# An antibody Fv against the B5 domain of phenylalanine–tRNA ligase

The surface this antibody covers is a largely hydrophobic loop, the helix that follows it, and neighbouring patches of charged and aliphatic side chains. It belongs to the B5 domain of the phenylalanine–tRNA ligase beta subunit from Mycoplasmoides gallisepticum.

Target sequence: EYHQQVKVNYDKIRSLLGSMNYLPDAMIQKSLTDLGFLVEDDLVYVPSYRNDIYNWQDLVEELLKILNINLFQP

Starting Fv: VH: EVQLVESGGGLVQPGRSLTLSCGASGFTLSKYTMHWVRQAPGKGLEWVSGIIPPLDLPGYADSVKGRFIISRDNAKNSLYLHMRSLTAEDTALYYCAKDGGFYPLSVSYLEYWGQGTLVTVSS VL: QSVLTQPPSVSAAPGQKVAISCSGSTSNIGSYGVSWYQQFPGTAPKLLLYDNNKRPSGIPDRFSGSKSGTSATLGITGLQTGDEAVYFCSTPDKKEVQQLFGGGTKLTVL

This is the structural model for those sequences.
């Protein structure tokens, strides 16, 4: 069940992620779907149990966790 | 020295399944995007599938979606291509390739290639 | 599935130069660097250039590359008979998890 939607811009998401500029839209969408969000193009529907997600920047924080940003670039 | 060795090819009947393996040495396979690329006799290169760290998110060419599954076993430093419902159109030399970048973090290019393993689908 | 467009063949005499084009779209060549591969008969492809114009170790500087908009070009100068091969361009796609290849260009050195 979903109670909120967040509009995203995939280029802005990539820009905020910095070194992940080559991340394809499909990988962002799949990552969000794996986290329990429903993704339809640029609309992300927030599950009712996620009271901590208000905006697209919150989604970027979730993406950092799932993409294991702790892996170092050489 | 980076080495990629494909195996598991052979002659199979249409409709059957086959699993290809690619053993990797000289690098930690799980840290890099890995690709399968095939080449039908006398034809060009066709990207088949790739697997992207850290989630191991797969991608597939439209021609193989729903029939092929890419996976890897990090403990064995090995890449796999599970092929189901094979047709004559899948006849090709299958190459395993290592991405030289940290795609999606950097540019993508297929830095090292194996010698390929031949799959022939024929009655 | 999208493919990159290359001429099927090009030819030139030894010592001359040749350019091989690779056309795509804003979601691939327009967004990412292009890599080029050389393939001799009976062998695996070999990386020739990456990130448009960068040469790996062992590739002579007579191989060069450029990109403009949604098109990339491989340039080869001082052609040798040993350059006869098929050349492929490749780049990822911005929207999908996929790597695109061109159809390949057969270079004949006459």
């Amino acid at each position: 069940e979903y109670h909120q939607q967040v509009k995203v811009n995939y280029d802005k998401i990539r820009s905020l992620l910095g070194s992940m500029n080559y991340l394809p839209d499909a990988m962002i969408q799949k990552s969000l779907t794996d986290l329990g969000f429903l993704v339809e193009d640029d609309l992300v529907y927030v599950p009712s149990y996620r009271n901590d997600i208000y905006n697209w920047q919150d989604l970027v924080e979730e993406l950092l966790k799932i993409l294991n940003i702790n892996l170092f670039q050489p | 020295e980076v080495q990629l060795v494909e195996s598991g090819g052979g002659l199979v009947q249409p409709g059957r399944s086959l699993t290809l393996s690619c053993g990797a040495s000289g690098f930690t396979l799980s840290k890099y995007t890995m690709h399968w690329v095939r080449q039908a006799p006398g034809k060009g290169l066709e990207w088949v599938s790739g697997i992207i760290p850290p989630l191991d998110l797969p991608g597939y060419a439209d021609s193989v979606k729903g029939r092929f599954i890419i996976s890897r076993d990090n403990a064995k430093n090995s890449l796999y291509l599970h092929m189901r419902s094979l047709t004559a159109e899948d006849t090709a030399l299958y190459y395993c390739a290592k991405d030289g970048g940290f795609y999606p973090l950097s540019v993508s290019y297929l830095e090292y290639w194996g010698q390929g393993t031949l799959v022939t689908v024929s009655s | 599935q999208s493919v990159l467009t290359q001429p099927p063949s090009v030819s030139a005499a030894p010592g001359q130069k040749v350019a091989i084009s690779c056309s795509g779209s804003t979601s691939n060549i327009g967004s990412y660097g292009v890599s080029w591969y050389q393939q001799f008969p009976g062998t695996a492809p070999k990386l020739l250039l990456y990130d448009n114009n960068k040469r790996p170790s062992g590739i002579p500087d007579r191989f060069s590359g450029s990109k403009s908009g949604t098109s990339a070009t491989l340039g080869i100068t001082g052609l040798q008979t040993g350059d006869e091969a098929v050349y492929f361009c490749s780049t990822p796609d911005k929207k999908e998890v996929q790597q695109l290849f061109g159809g390949g260009t057969k270079l004949t050195v006459l």

Nothing here is measured in a laboratory: every structure and every effect is a computed prediction. Binder residues carry H: or L: for the heavy or light chain, and target residues have no prefix. Numbering runs sequentially along each chain and follows no antibody scheme. Each mutant is made from, and compared with, the incumbent, the best design so far.

At the start, H:Ile52, H:Leu55 and H:Leu57 of CDR-H2 cover Met27, Lys30 and Ser31 on the helix. CDR-H3 and L:Tyr32 lie against the loop around Tyr22, while CDR-L3 meets Asp11, Asp25 and Ala26.

## CDR-L3 and CDR-H2 at the helices

The model suggests that L:K94N leaves affinity for the target lower than before. L:Lys94 forms a salt bridge with Asp11, despite the nearby positive charge of Arg14, and a backbone hydrogen bond with Asp25. Asparagine is shorter and neutral, so losing the salt bridge is a plausible cause, though the mutant cannot be placed reliably on the target.

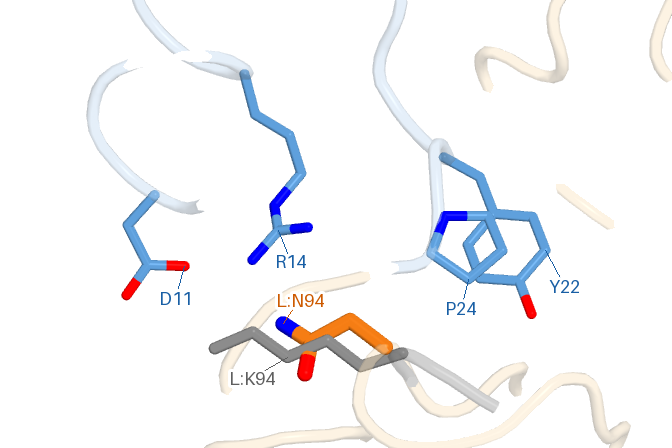
L:K94N near Asp11, Arg14, Tyr22 and Pro24, with the old side chain gray, the new one orange and target residues blue. Dashes in these pictures mark polar contacts in a single prediction; the description keeps to bonds found in a majority of the models.

Pairing H:L55G with L:K94S gives a predicted loss in affinity. Glycine removes the CDR-H2 side chain that rests on Ser31, and serine offers Asp11 no positive charge. The binding geometry is uncertain, and either substitution could be responsible.

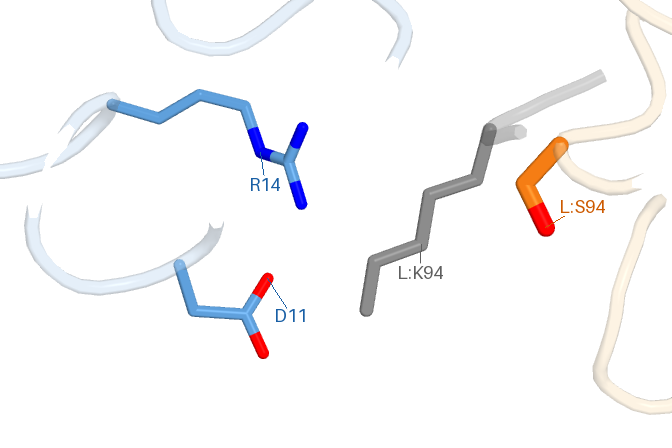
L:K94S beside Asp11 and Arg14, with the mutant laid onto the earlier design's pose.

## CDR-H3 and CDR-L3 around the Tyr22 loop

H:P104L is likely to be neutral for binding, relative to the incumbent. The proline lies against Tyr22, Leu23 and Met27, whereas the leucine meets Ser19. Meanwhile H:Tyr103 picks up Phe72 and Gln73, and H:Leu55 reaches Met27. One set of contacts appears to be traded for another of similar worth, and the starting design stays.

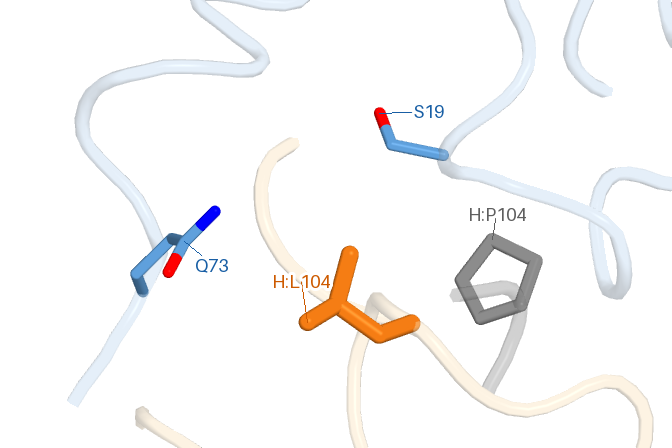
H:P104L with Ser19 and Gln73, the old binder laid onto the new pose.

The model puts affinity lower with H:L105H and L:K94T together. A more polar histidine replaces the leucine that sits on Met20 and Gln73, threonine removes the charge facing Asp11, and no dependable complex emerges. Every mutant lacking L:Lys94 has fared worse, so the histidine's own effect cannot be read from this one.

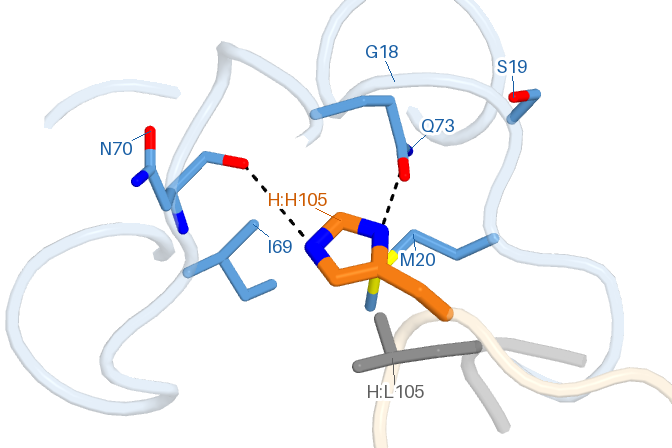
H:L105H among Ser19, Met20, Ile69, Asn70 and Gln73.

Mutant H:D99G shows a computed gain in affinity and becomes the incumbent. Neither residue at this CDR-H3 position keeps in touch with the target, but H:Ile52 now packs against Pro24 and H:Leu55 against Met27. The effect is presumably indirect: removing a charge or freeing the backbone may let the Fv settle better.

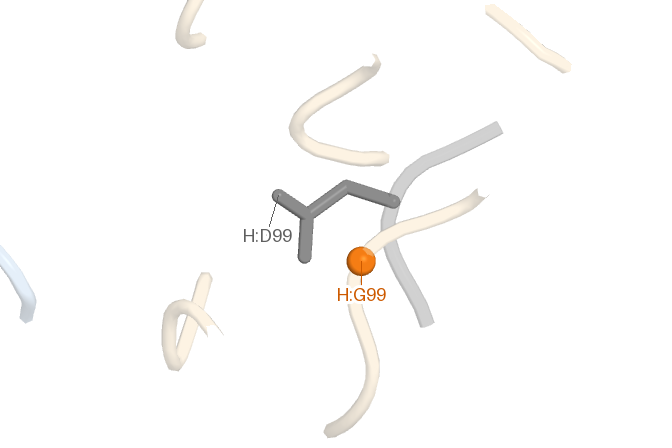
H:D99G, with no target residue close enough to draw.

The combination of H:L105Y and H:S108R is likely to be detrimental to binding. In the incumbent, H:Leu105 only grazes Met20 and Asn21, and tyrosine adds just a light touch on Asn70. H:Ser108 rests on Tyr22, whereas arginine lies on Met20 and hydrogen-bonds to the Ser19 backbone. H:Val107 takes up Tyr22, and H:Leu55 exchanges Met27 for Ile66. The bulkier pair may shift the Fv on the helix, though their effects cannot be separated.

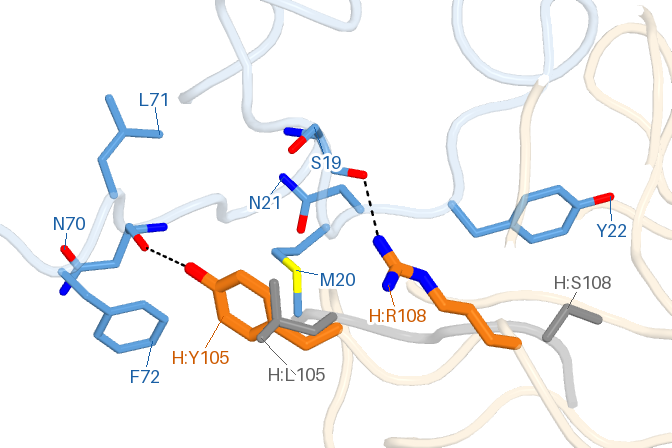
H:L105Y and H:S108R with the target stretches Ser19 to Tyr22 and Asn70 to Phe72.

The model suggests that H:S108P leaves affinity about where it was. Proline keeps serine's contact with Tyr22. H:Tyr103 gains Tyr22 and Met27, and H:Pro104 gains Met20, but H:Ile52 leaves Pro24, H:Pro54 leaves Leu67, and L:Glu96 loses its backbone hydrogen bond to Tyr22. These changes seem to cancel, and the incumbent stands.

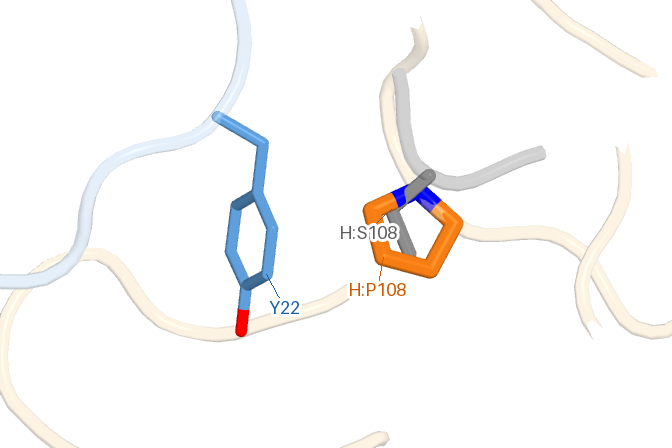
H:S108P beside Tyr22.

For L:D93S, the prediction is no appreciable change in affinity. The CDR-L3 aspartate hydrogen-bonds to Tyr22 through its backbone, while serine only brushes Tyr22 and Pro24. The carboxylate seems dispensable, but the incumbent is retained.

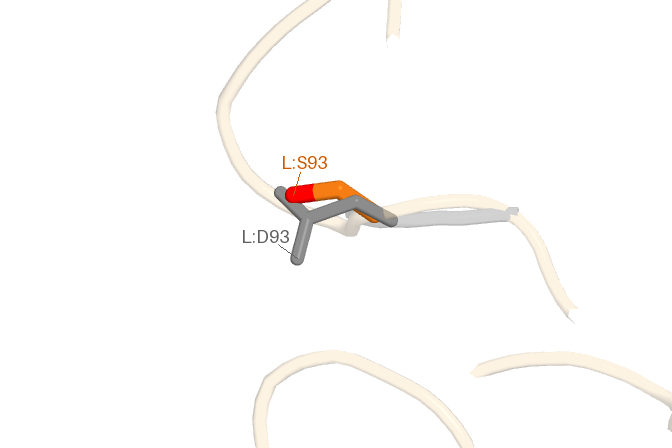
L:D93S, with no target residue within drawing range.

H:V107G is expected to be neutral for binding. Valine makes only glancing contact with Met20, as glycine does with Asn21, so there is probably little hydrophobic burial to lose. The valine stays.

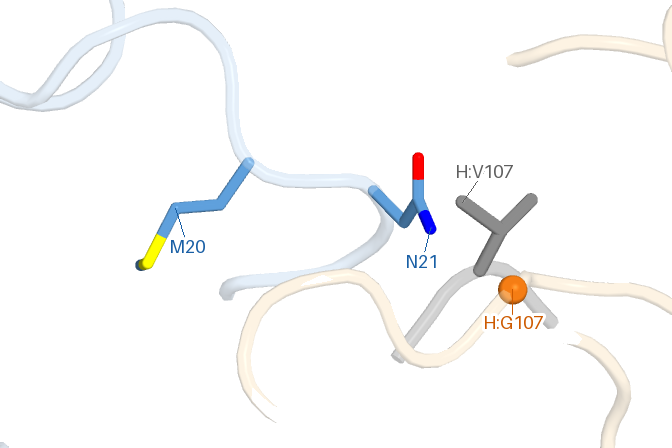
H:V107G next to Met20 and Asn21.

Modelled affinity falls with L:V97I. Valine skims Tyr22 and Pro24, and the larger isoleucine reaches Met27. H:Leu55 moves from Met27 to Ile66, H:Ile52 loses Pro24 and H:Leu57 loses Ala26, while H:Pro104 gains Leu71. The extra methyl group in CDR-L3 may win its contact by unseating CDR-H2.

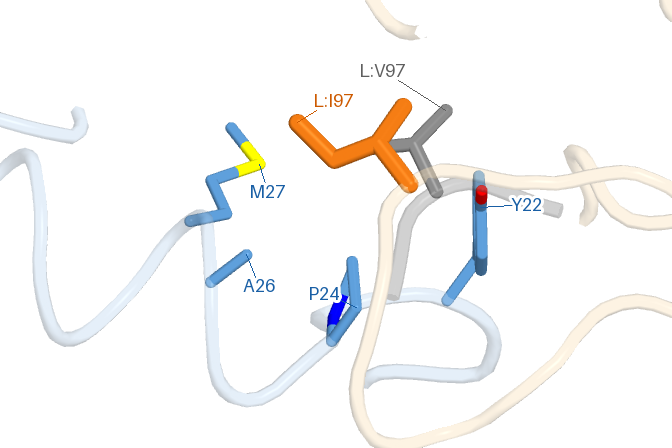
L:V97I with Tyr22, Pro24, Ala26 and Met27.

## CDR-H3 between Met20 and Ile69

H:P104E brings a predicted gain in affinity and joins H:D99G in the incumbent. Proline at this stage lightly touches Asn21 and Gln73. Glutamate is just as peripheral, near Met20 and Asn21, and forms no salt bridge. The new packing is between H:Phe102 and Leu67. A polar residue may suit this edge and help the loop present its phenylalanine. Removing proline may not be enough, since leucine made no difference in the starting design.

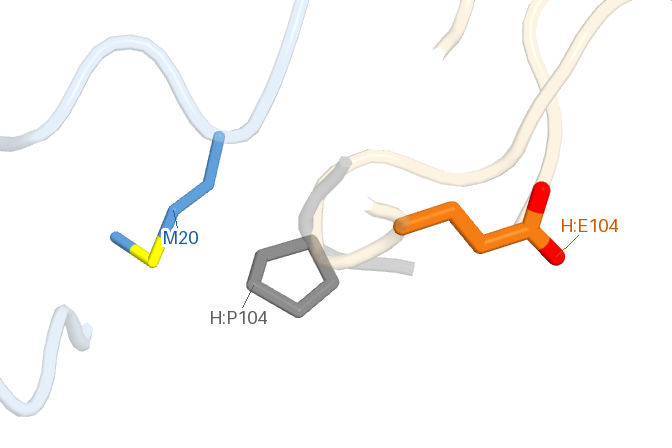
H:P104E near Met20, the old binder laid onto the new pose.

H:F102Q with L:K95R is likely to weaken binding relative to the incumbent. H:Phe102 sits among Leu23, Leu67 and Ile69, a hydrophobic patch where glutamine finds no lasting contact. H:Tyr103 also loses its hydrogen bonds to the backbones of Leu67 and Asn68. L:Arg95 preserves the lysine's backbone bonds with Asp25 and Ala26, so the structural losses cluster around the missing ring, although neither substitution is tested alone.

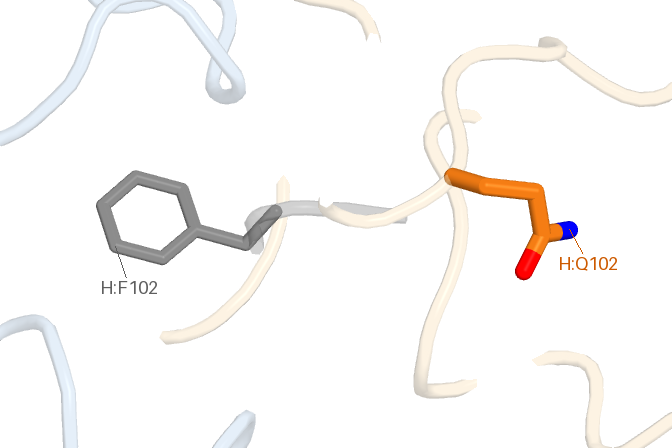
H:F102Q, the old binder laid onto the new pose, with no target residue near enough to draw.

## The CDRs flanking Asn21 and Tyr22

The model suggests that H:S108P and L:D93S together leave affinity higher than before, and both are carried forward. Heavy-chain position 108 has no stable target contact before or after, and light-chain position 93 keeps its backbone hydrogen bond to Tyr22. The contacts do not explain the gain. Each substitution was about neutral alone, before H:P104E, so either the pairing or the new background may matter.

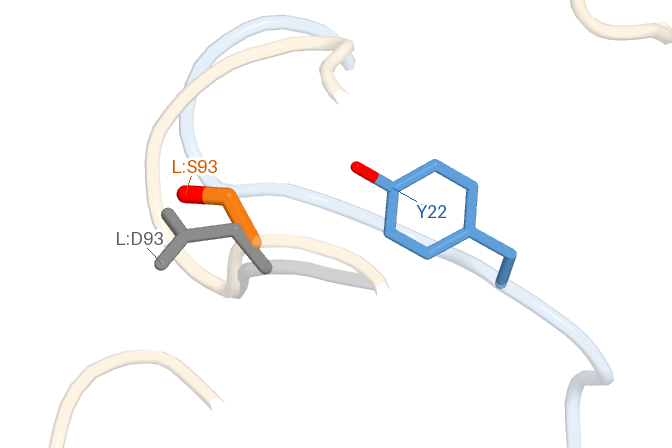
L:D93S beside Tyr22.

Mutant L:Y32F shows essentially no change in computed affinity. Either ring at this CDR-L1 position lies against Tyr22, which suggests that the hydroxyl adds little here. H:Gly101 gains a backbone hydrogen bond to Asn21 without evident benefit, and the incumbent keeps its tyrosine.

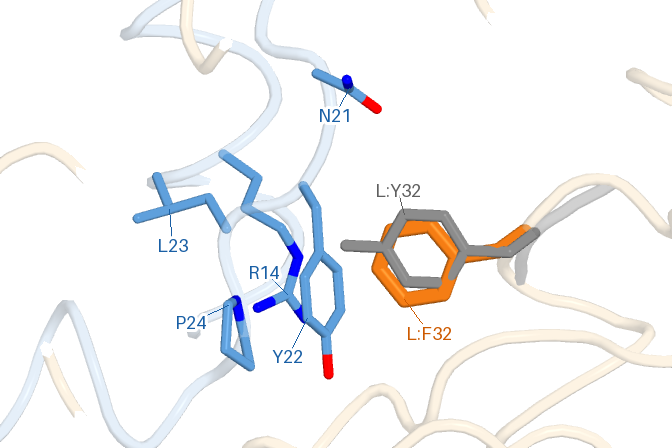
L:Y32F with Arg14, Asn21, Tyr22, Leu23 and Pro24.

H:G100R is predicted to be detrimental to binding. The CDR-H3 glycine just reaches Asn21, and arginine finds no steady partner on the target. The loop may need glycine's small size or flexibility, but the contacts alone give no clear cause.

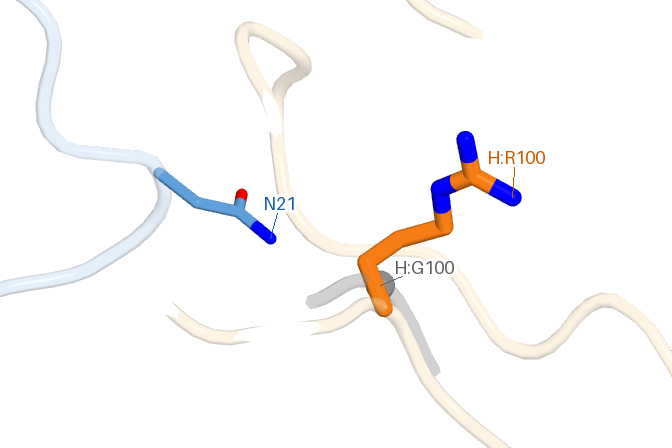
H:G100R near Asn21.

## The interface as a whole

The best design carries H:D99G, H:P104E, H:S108P and L:D93S. It is predicted to bind far better than the starting Fv, with a confidently modelled interface.

Final Fv: VH: EVQLVESGGGLVQPGRSLTLSCGASGFTLSKYTMHWVRQAPGKGLEWVSGIIPPLDLPGYADSVKGRFIISRDNAKNSLYLHMRSLTAEDTALYYCAKGGGFYELSVPYLEYWGQGTLVTVSS VL: QSVLTQPPSVSAAPGQKVAISCSGSTSNIGSYGVSWYQQFPGTAPKLLLYDNNKRPSGIPDRFSGSKSGTSATLGITGLQTGDEAVYFCSTPSKKEVQQLFGGGTKLTVL

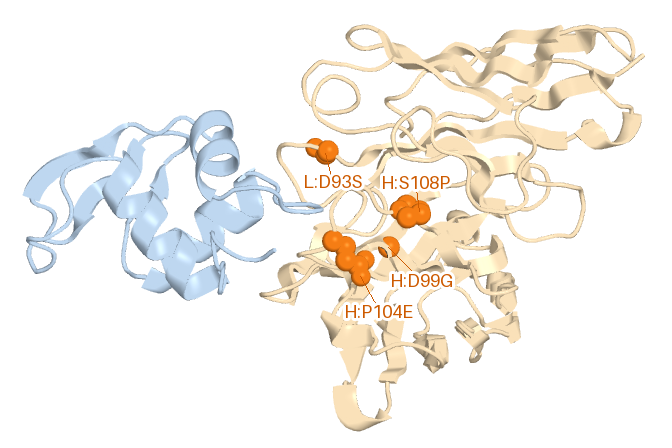
The final complex, with the target pale blue, the binder pale orange and side chains that differ from the start as orange spheres.

The predictions favor hydrophobic cover over two areas. In CDR-H2, aliphatic H:Ile52, H:Leu55 and H:Leu57 surround Met27, with H:Pro54 on Leu67. In CDR-H3, aromatic H:Phe102 lies on Met20, Leu23 and Ile69 in the final model, H:Leu105 covers Ser19 and Met20, and H:Tyr103 hydrogen-bonds to the backbone at Leu67 and Asn68.

On the light chain, they favor a positive L:Lys94 opposite Asp11 and an aromatic ring at position 32 against Tyr22. CDR-L3 is best left in a shape that lets its backbone hydrogen-bond with Tyr22, Asp25 and Ala26.

The favored substitutions make little side-chain contact and probably act through loop shape: H:Gly99, H:Glu104, and H:Pro108 together with L:Ser93. The predictions argue against a short neutral residue in place of L:Lys94 and against added bulk at L:Val97 or H:Gly100. Less certainly, because the evidence comes from paired substitutions, they disfavor stripping the hydrophobic side chains from H:Leu55 or H:Phe102, or enlarging heavy-chain positions 105 and 108 together.